# Mutating a minibinder against a bacterial MaoC-like domain-containing protein

The target is a bacterial MaoC-like domain-containing protein.

Target sequence: MEFEKLEIGMSECLGKTITEADILNFAGVSLDVNPLHLNEEYAKKTMFKGRIAHGIIGAGLISAVIGTKLPGEGTIYLSQNLKFIAPVKIGDTITAKVEIVELNQEKKKVGLKTTCTNQNGVLVIDGEAKVLKK

Starting binder sequence: GESPAAQYRRMKAAAYEMSQLVMQGRVGEISERQIEEMLRYMDENPEFKRQYAILYDNLRKELAAIRRR

Computed backbone of the complex, before any changes:
């Protein structure tokens, strides 16, 4: 989408059910092999009562919305801030949402509100991003 | 007085901090007064309560534990 077509209040989203395969693949690519994500007997003894996904996986869904939907192809990430609010369990469906909250016409910069929620409407990530779109 | 917008920002920041303590197994460090204020706000603000439902459940449990002491 060309920058000139962007408007404050525009939003897009992407939903995905988080699987064990997602967690294993992320551990492999990131080297984050924390037993909290990989060892069910270990994770059962934590306050989470079982394995949880790496929190940063939700940021990948946010990135997918930004890079493929809004603003879409040609978008360059400049900065991002994330707060991790609640854990994600295997089988949770996570919806990433990106909303335009700021536009700088001169510099072609876009301010985005970025969130992830689970299937029950529980907030799991709250954050923001700044991107460049020509 | 505190505006609704200012209250929302303060409660959101507190909910983030409390959520961090819950995830660390440290919910017992949150005072009874803080728990009561947050639960009251959530009961009065259903969308906020839904977004922070995991925190809500943990705070309810902790308040019950405090009152049994």

All structures and binding changes described here are computed predictions, not measurements.

## Trial 1: K12R and R50W

The K12R/R50W variant's predicted interaction loses much of its strength against the starting binder, our first working design. Binder K12, on helix 1, forms a salt bridge with target D126, while R50, on helix 3, only grazes target N120, G121 and V122. The variant cannot be placed reliably, so although arginine preserves the charge at 12, neither mutation can be cleared or blamed.

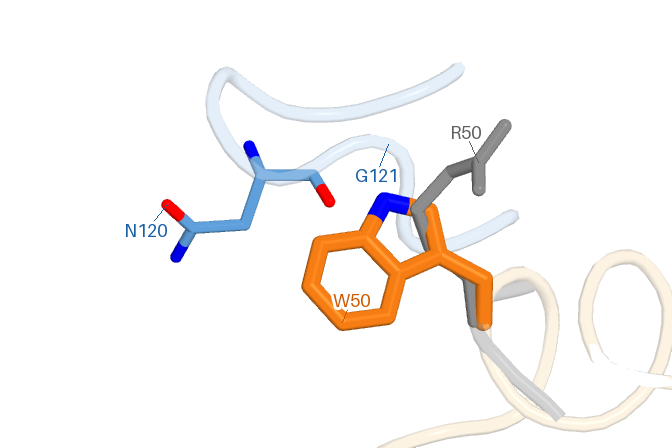
R50W near target N120 and G121, overlaid on the earlier pose, with the old side chain gray, the new one orange and target residues blue. Throughout, dashed lines are the polar contacts of just the one model drawn; the discussion ignores those that don't recur across predictions.

## Trial 2: Q51W

Against the working design, Q51W is predicted to be far worse. Binder Q51, on helix 3, makes a backbone-to-backbone hydrogen bond with target L123. Tryptophan has the same backbone atoms, yet the variant finds no dependable position, suggesting that its large, rigid ring does not fit here.

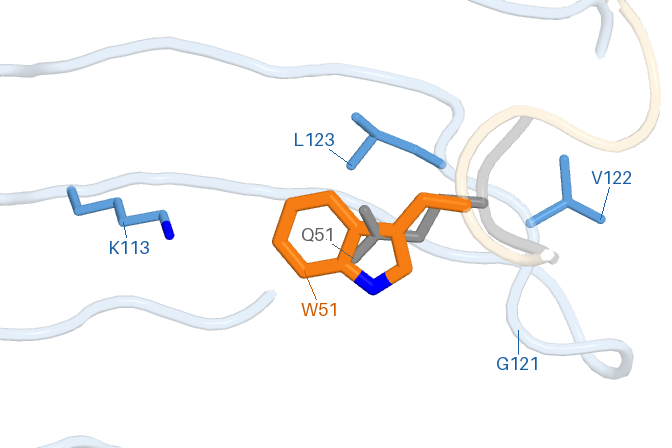
Q51W beside target K113, G121, V122 and L123.

## Trial 3: Y16M and Q20Y

The model estimates that Y16M with Q20Y diminishes binding. On binder helix 1, Y16 lies against target K83 and I85, and Q20 hydrogen-bonds to the backbone of target F84. The mutations replace both the ring and the amide involved, but the new placement is too uncertain to show which matters.

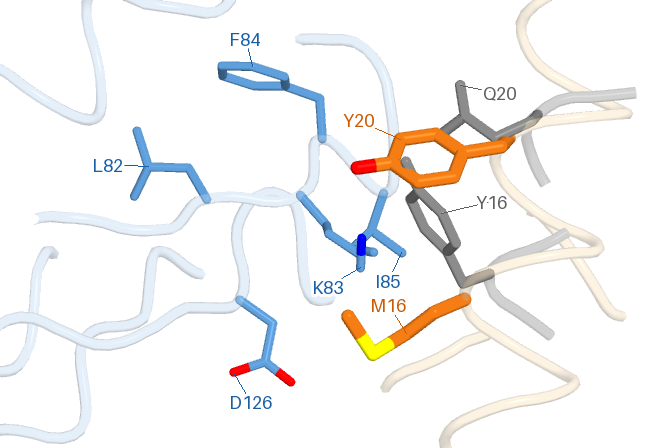
Y16M and Q20Y with target K83, F84, I85 and D126.

## Trial 4: S19A and Q51R

The S19A/Q51R variant keeps about the predicted strength of the working design. Binder A19, on helix 1, rests on target I85, which serine only brushes. R51 retains the backbone bond to target L123 and also leans against that residue. Elsewhere, binder Y16 gains a hydrogen bond to target D126, and binder M23 reaches target P87. These extra contacts bring no clear benefit, and neither mutation is kept.

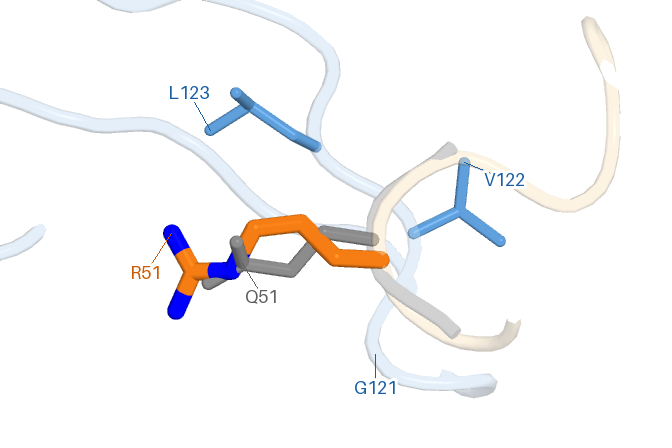
Q51R beside target G121, V122 and L123.

## Trial 5: Y16F and G25Y

Compared with the working design, Y16F with G25Y is computed to be far worse. Y16F removes only a hydroxyl from the ring beside target K83 and I85. G25Y puts a large ring in a binder loop that skims target M47. Losing glycine's flexibility could be costly, but with two mutations and no trustworthy complex, that remains a guess.

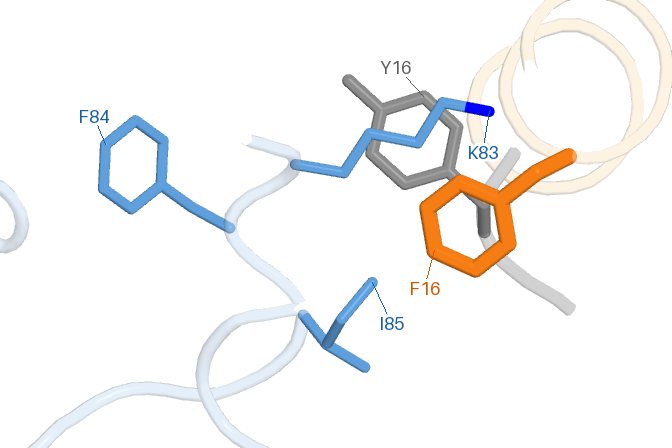
Y16F, overlaid on the earlier pose, near target K83, F84 and I85.

## Trial 6: Y16D and Q51M

The model estimates that Y16D with Q51M boosts binding, and this becomes the working design. Binder D16 still contacts target K83 and I85, M51 preserves the backbone bond to target L123, and binder Y52 now meets that leucine too. Binder Q20 loses its bond to target F84, and M23 its contact with target F48.

Aspartate may suit the positive target K83, but it also touches the negative target D126, so the contacts do not fully explain the gain. Flexible, nonpolar methionine could contribute as well.

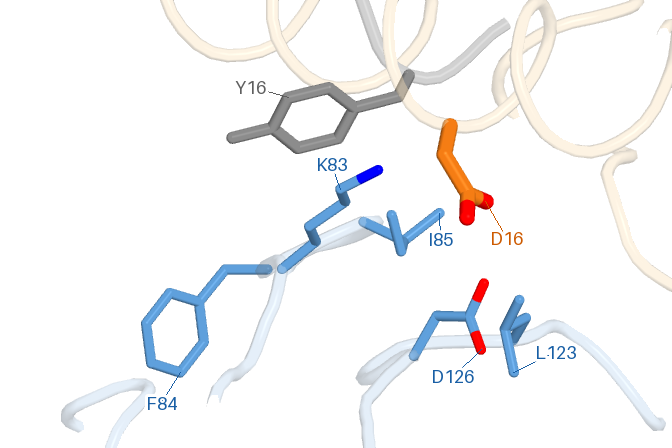
Y16D among target K83, I85, L123 and D126.

## Trial 7: D16Y and E37A

The D16Y/E37A variant loses predicted strength against the working design. Restoring tyrosine removes the like-charge pairing with target D126 and recovers the contacts of binder Q20 and M23 with target F84 and F48, which looks attractive on paper. Since E37, on binder helix 2, has no lasting target contact, the result hints that aspartate is preferred at 16, though E37A could act indirectly.

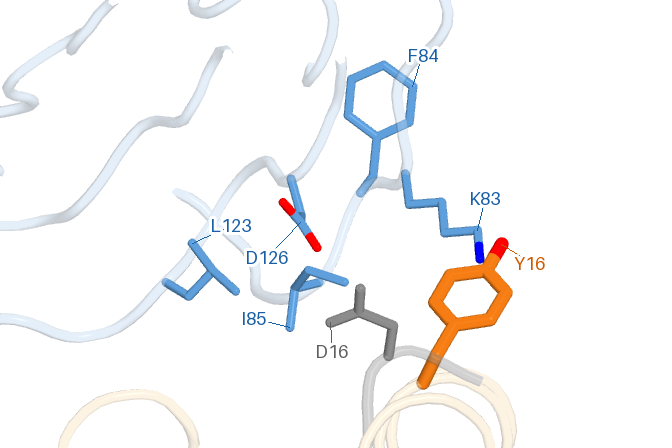
D16Y among target K83, F84, I85 and D126.

## Trial 8: S19W and Y52H

Relative to the working design, S19W with Y52H is predicted to be far worse. Binder S19 and Y52 meet target I85 from helices 1 and 3, and Y52 also covers target L123. The variant has no reliable binding arrangement. Tryptophan may crowd the shared isoleucine, or the smaller, more polar histidine may cover it poorly.

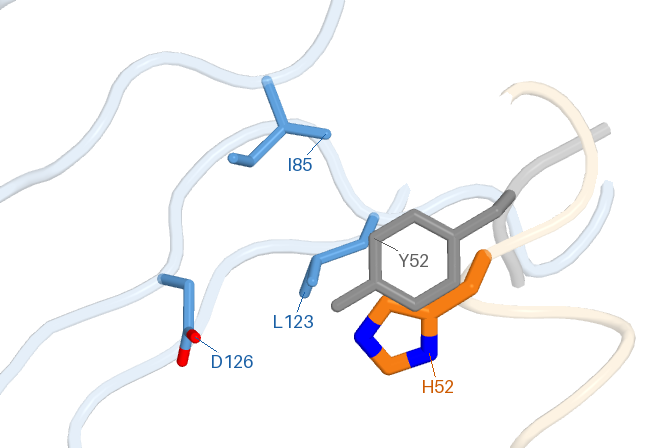
Y52H near target I85, L123 and D126.

## Trial 9: D16E and Y52I

The model estimates that D16E with Y52I sharply diminishes binding. Glutamate lengthens the negative side chain beside target D126, while isoleucine removes the ring spanning target I85 and L123. Either repulsion or lost packing could be responsible, but the new contacts cannot be established.

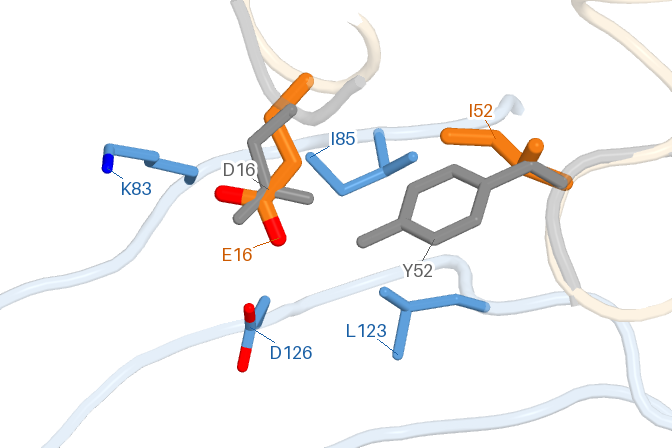
D16E and Y52I with target K83, I85, L123 and D126.

## Trial 10: I54W

The I54W variant's modelled interaction gains strength, making it the working design. On binder helix 3, I54 touches target V122, whereas W54 reaches target M47, A86 and P87. Binder M23 also regains target F48. This single mutation earns the credit, probably because a broad ring can cover nonpolar loop residues beyond isoleucine's reach.

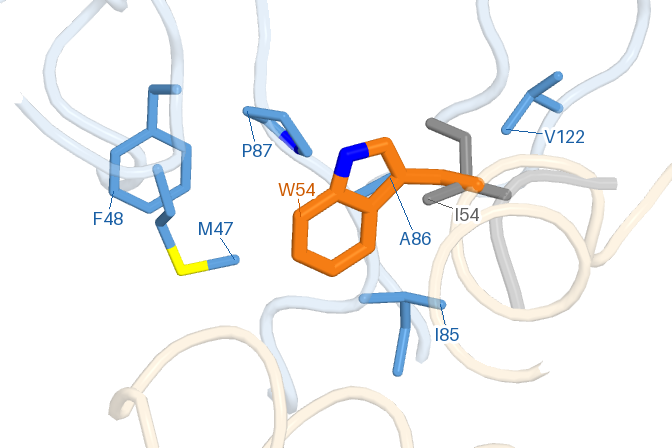
I54W with target M47, F48, A86, P87 and V122.

## Trial 11: K12F and D16Y

Against the working design, K12F with D16Y is predicted to be far worse, with no credible placement on the target. Phenylalanine cannot make the salt bridge from binder K12 to target D126, and tyrosine returns bulk beside target I85, as in trial 7. Both may contribute.

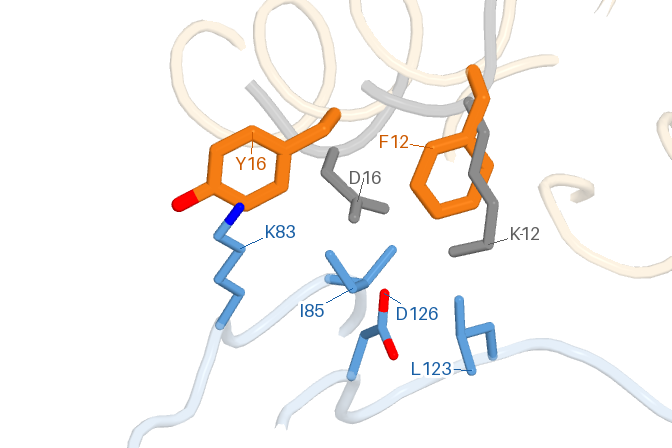
K12F and D16Y near target K83, I85, L123 and D126.

## Trial 12: S31T and A53R

The model estimates that S31T with A53R leaves binding about unchanged. Binder loop position 31 makes no persistent target contact either way, and position 53, on helix 3, only grazes target V122 before and after. Binder D16 eases off target D126, while binder K61 approaches the similarly charged target K49. These peripheral mutations are not kept.

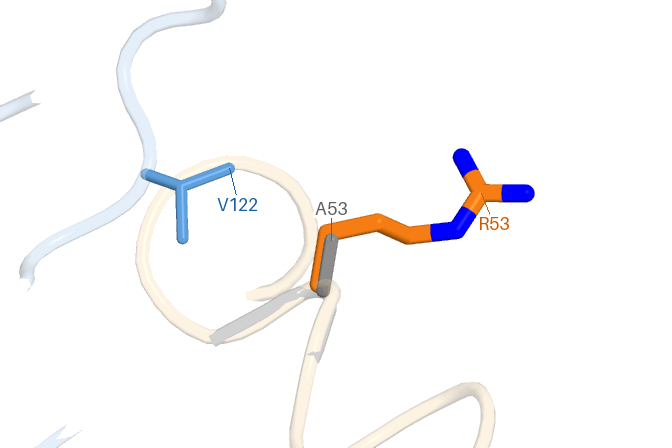
A53R beside target V122.

## Trial 13: S19W and M51L

The S19W/M51L variant loses a great deal of predicted strength, and its position becomes uncertain. In the working design, S19 sits against target I85 and M51 against target L123. A second large loss involving S19W suggests limited room at 19, although branched leucine might also fit poorly at 51.

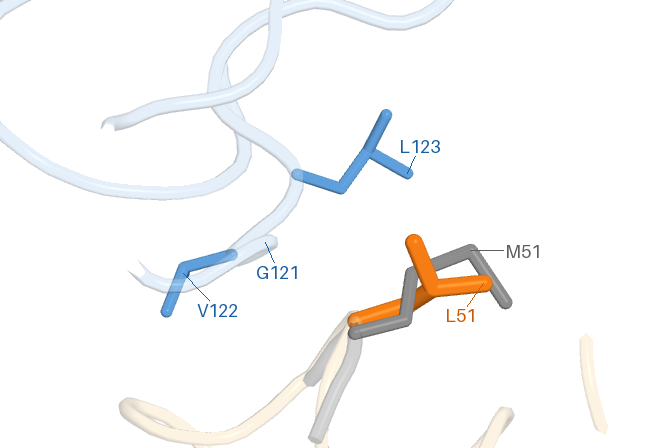
M51L beside target G121, V122 and L123.

## Trial 14: R50N

R50N is predicted to be roughly equivalent to the working design and is not adopted. Where binder R50 merely skirts the target's N120–V122 loop, N50 hydrogen-bonds to the backbone of target N120. Binder K61 again nears target K49. A bond at the interface's edge may do little more than replace one to water.

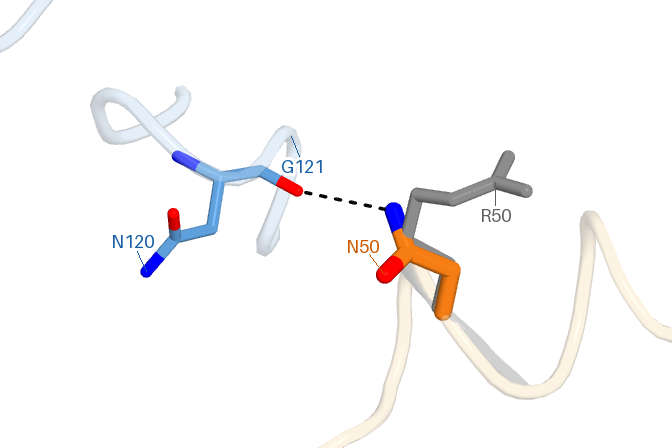
R50N near target N120 and G121.

## Trial 15: V22M and Y52N

The model estimates that V22M with Y52N weakens binding. On binder helix 1, M22 makes fuller contact with target M47 than valine does, and D16 trades its contact with target D126 for a salt bridge to target K83. However, binder N52 loses target L123 and scarcely reaches target I85, while binder Q20 leaves target K83. Losing the tyrosine's packing plausibly outweighs the gains.

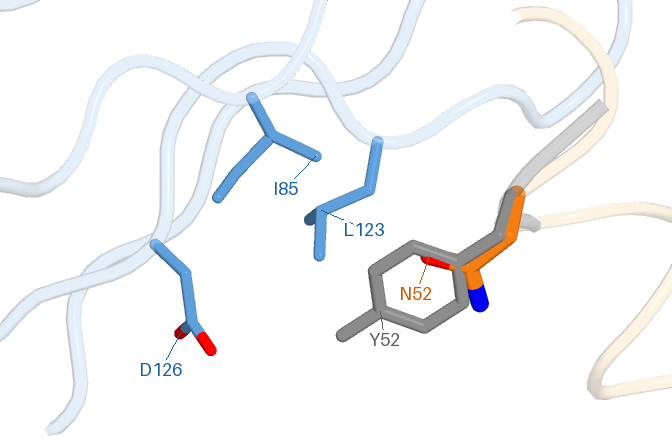
Y52N near target I85, L123 and D126.

## Trial 16: E44Q and W54Y

The E44Q/W54Y variant gains predicted strength and becomes the working design. Binder Y54 keeps tryptophan's contacts with target A86 and P87 but gives up target M47, which therefore seems dispensable for this ring. Position 44, on binder helix 2, has no consistent target contact before or after. The contacts do not explain the gain, and neither mutation is tested alone.

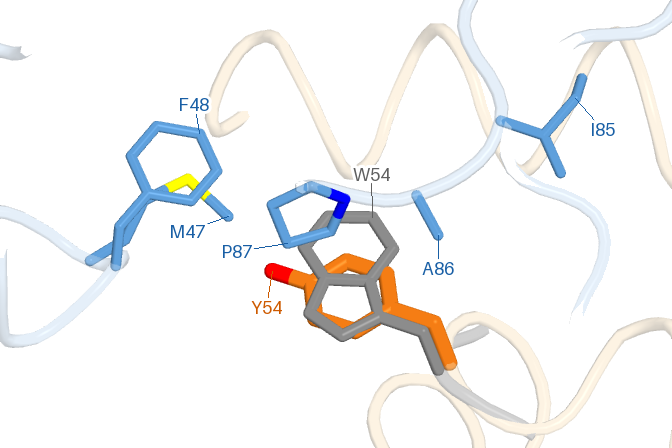
W54Y with target M47, F48, A86 and P87.

## Trial 17: E17D and Y52H

Compared with the working design, E17D with Y52H is computed to be worse. On binder helix 1, D17 forms a salt bridge with target K83, where E17 has no stable contact. H52, though, loses target I85 and only brushes target L123. As in trial 15, a new salt bridge apparently cannot compensate for reduced nonpolar coverage.

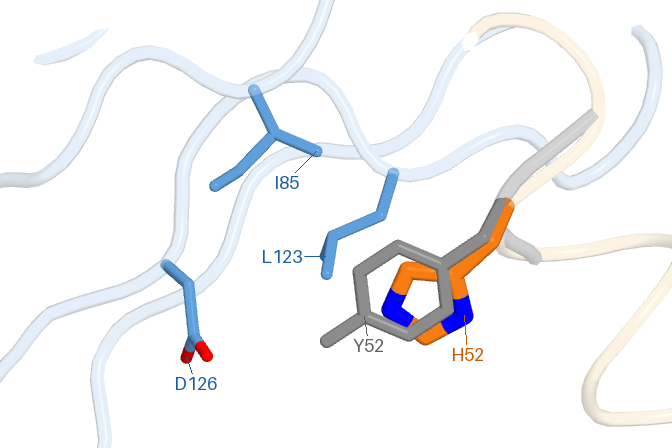
Y52H beside target I85, L123 and D126.

## Trial 18: D16N

The model estimates that D16N leaves binding about the same, so D16 stays. Binder N16 still lies against target K83 and I85, and replaces the like-charge pairing with a hydrogen bond to target D126. The similar outcome suggests that compact shape matters more here than charge.

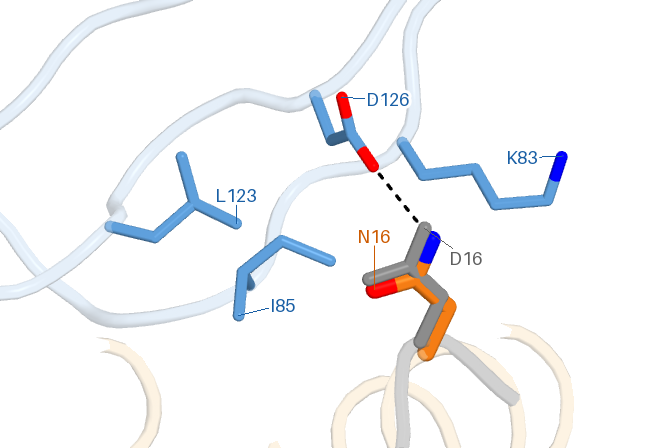
D16N among target K83, I85, L123 and D126.

## The final design

The best design overall comes from trial 16 and carries Y16D, E44Q, Q51M and I54Y. Its interface is modelled with confidence, and it is predicted to bind far better than the starting binder.

Final sequence: GESPAAQYRRMKAAADEMSQLVMQGRVGEISERQIEEMLRYMDQNPEFKRMYAYLYDNLRKELAAIRRR

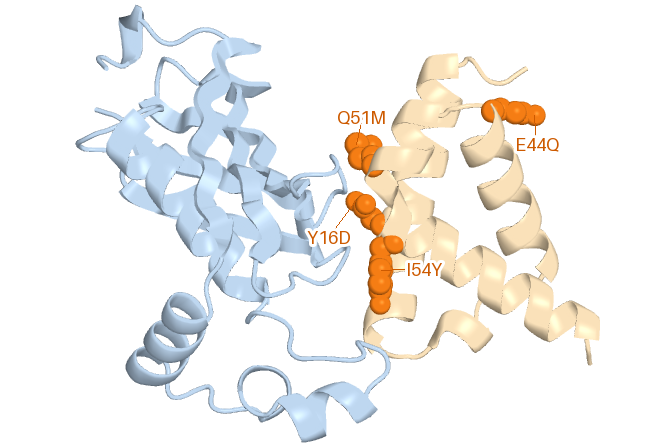
The final complex, with the target pale blue, the binder pale orange and side chains that differ from the start as orange spheres.

## What this target wants from a binder

The predictions favor nonpolar coverage of target I85, A86, P87 and L123 by binder helices 1 and 3. Binder Y52 spans target I85 and L123, and every variant replacing it fares worse, though always alongside another mutation. Binder position 54 favors an aromatic ring over target A86 and P87, a patch that binder M23 also covers while reaching target F48. Position 51 holds a backbone bond to target L123 and accommodates flexible, unbranched side chains such as methionine.

Beside the target's strands, the predictions favor keeping binder K12 paired with target D126, and a compact aspartate or asparagine at 16. Binder position 19 accepts serine or alanine against target I85.

They argue against tryptophan at 51 and, less directly, against bulk at 19 or smaller residues at 52. Added hydrogen bonds and salt bridges bring no clear predicted gain in these trials, so nonpolar coverage is better preserved than traded for them.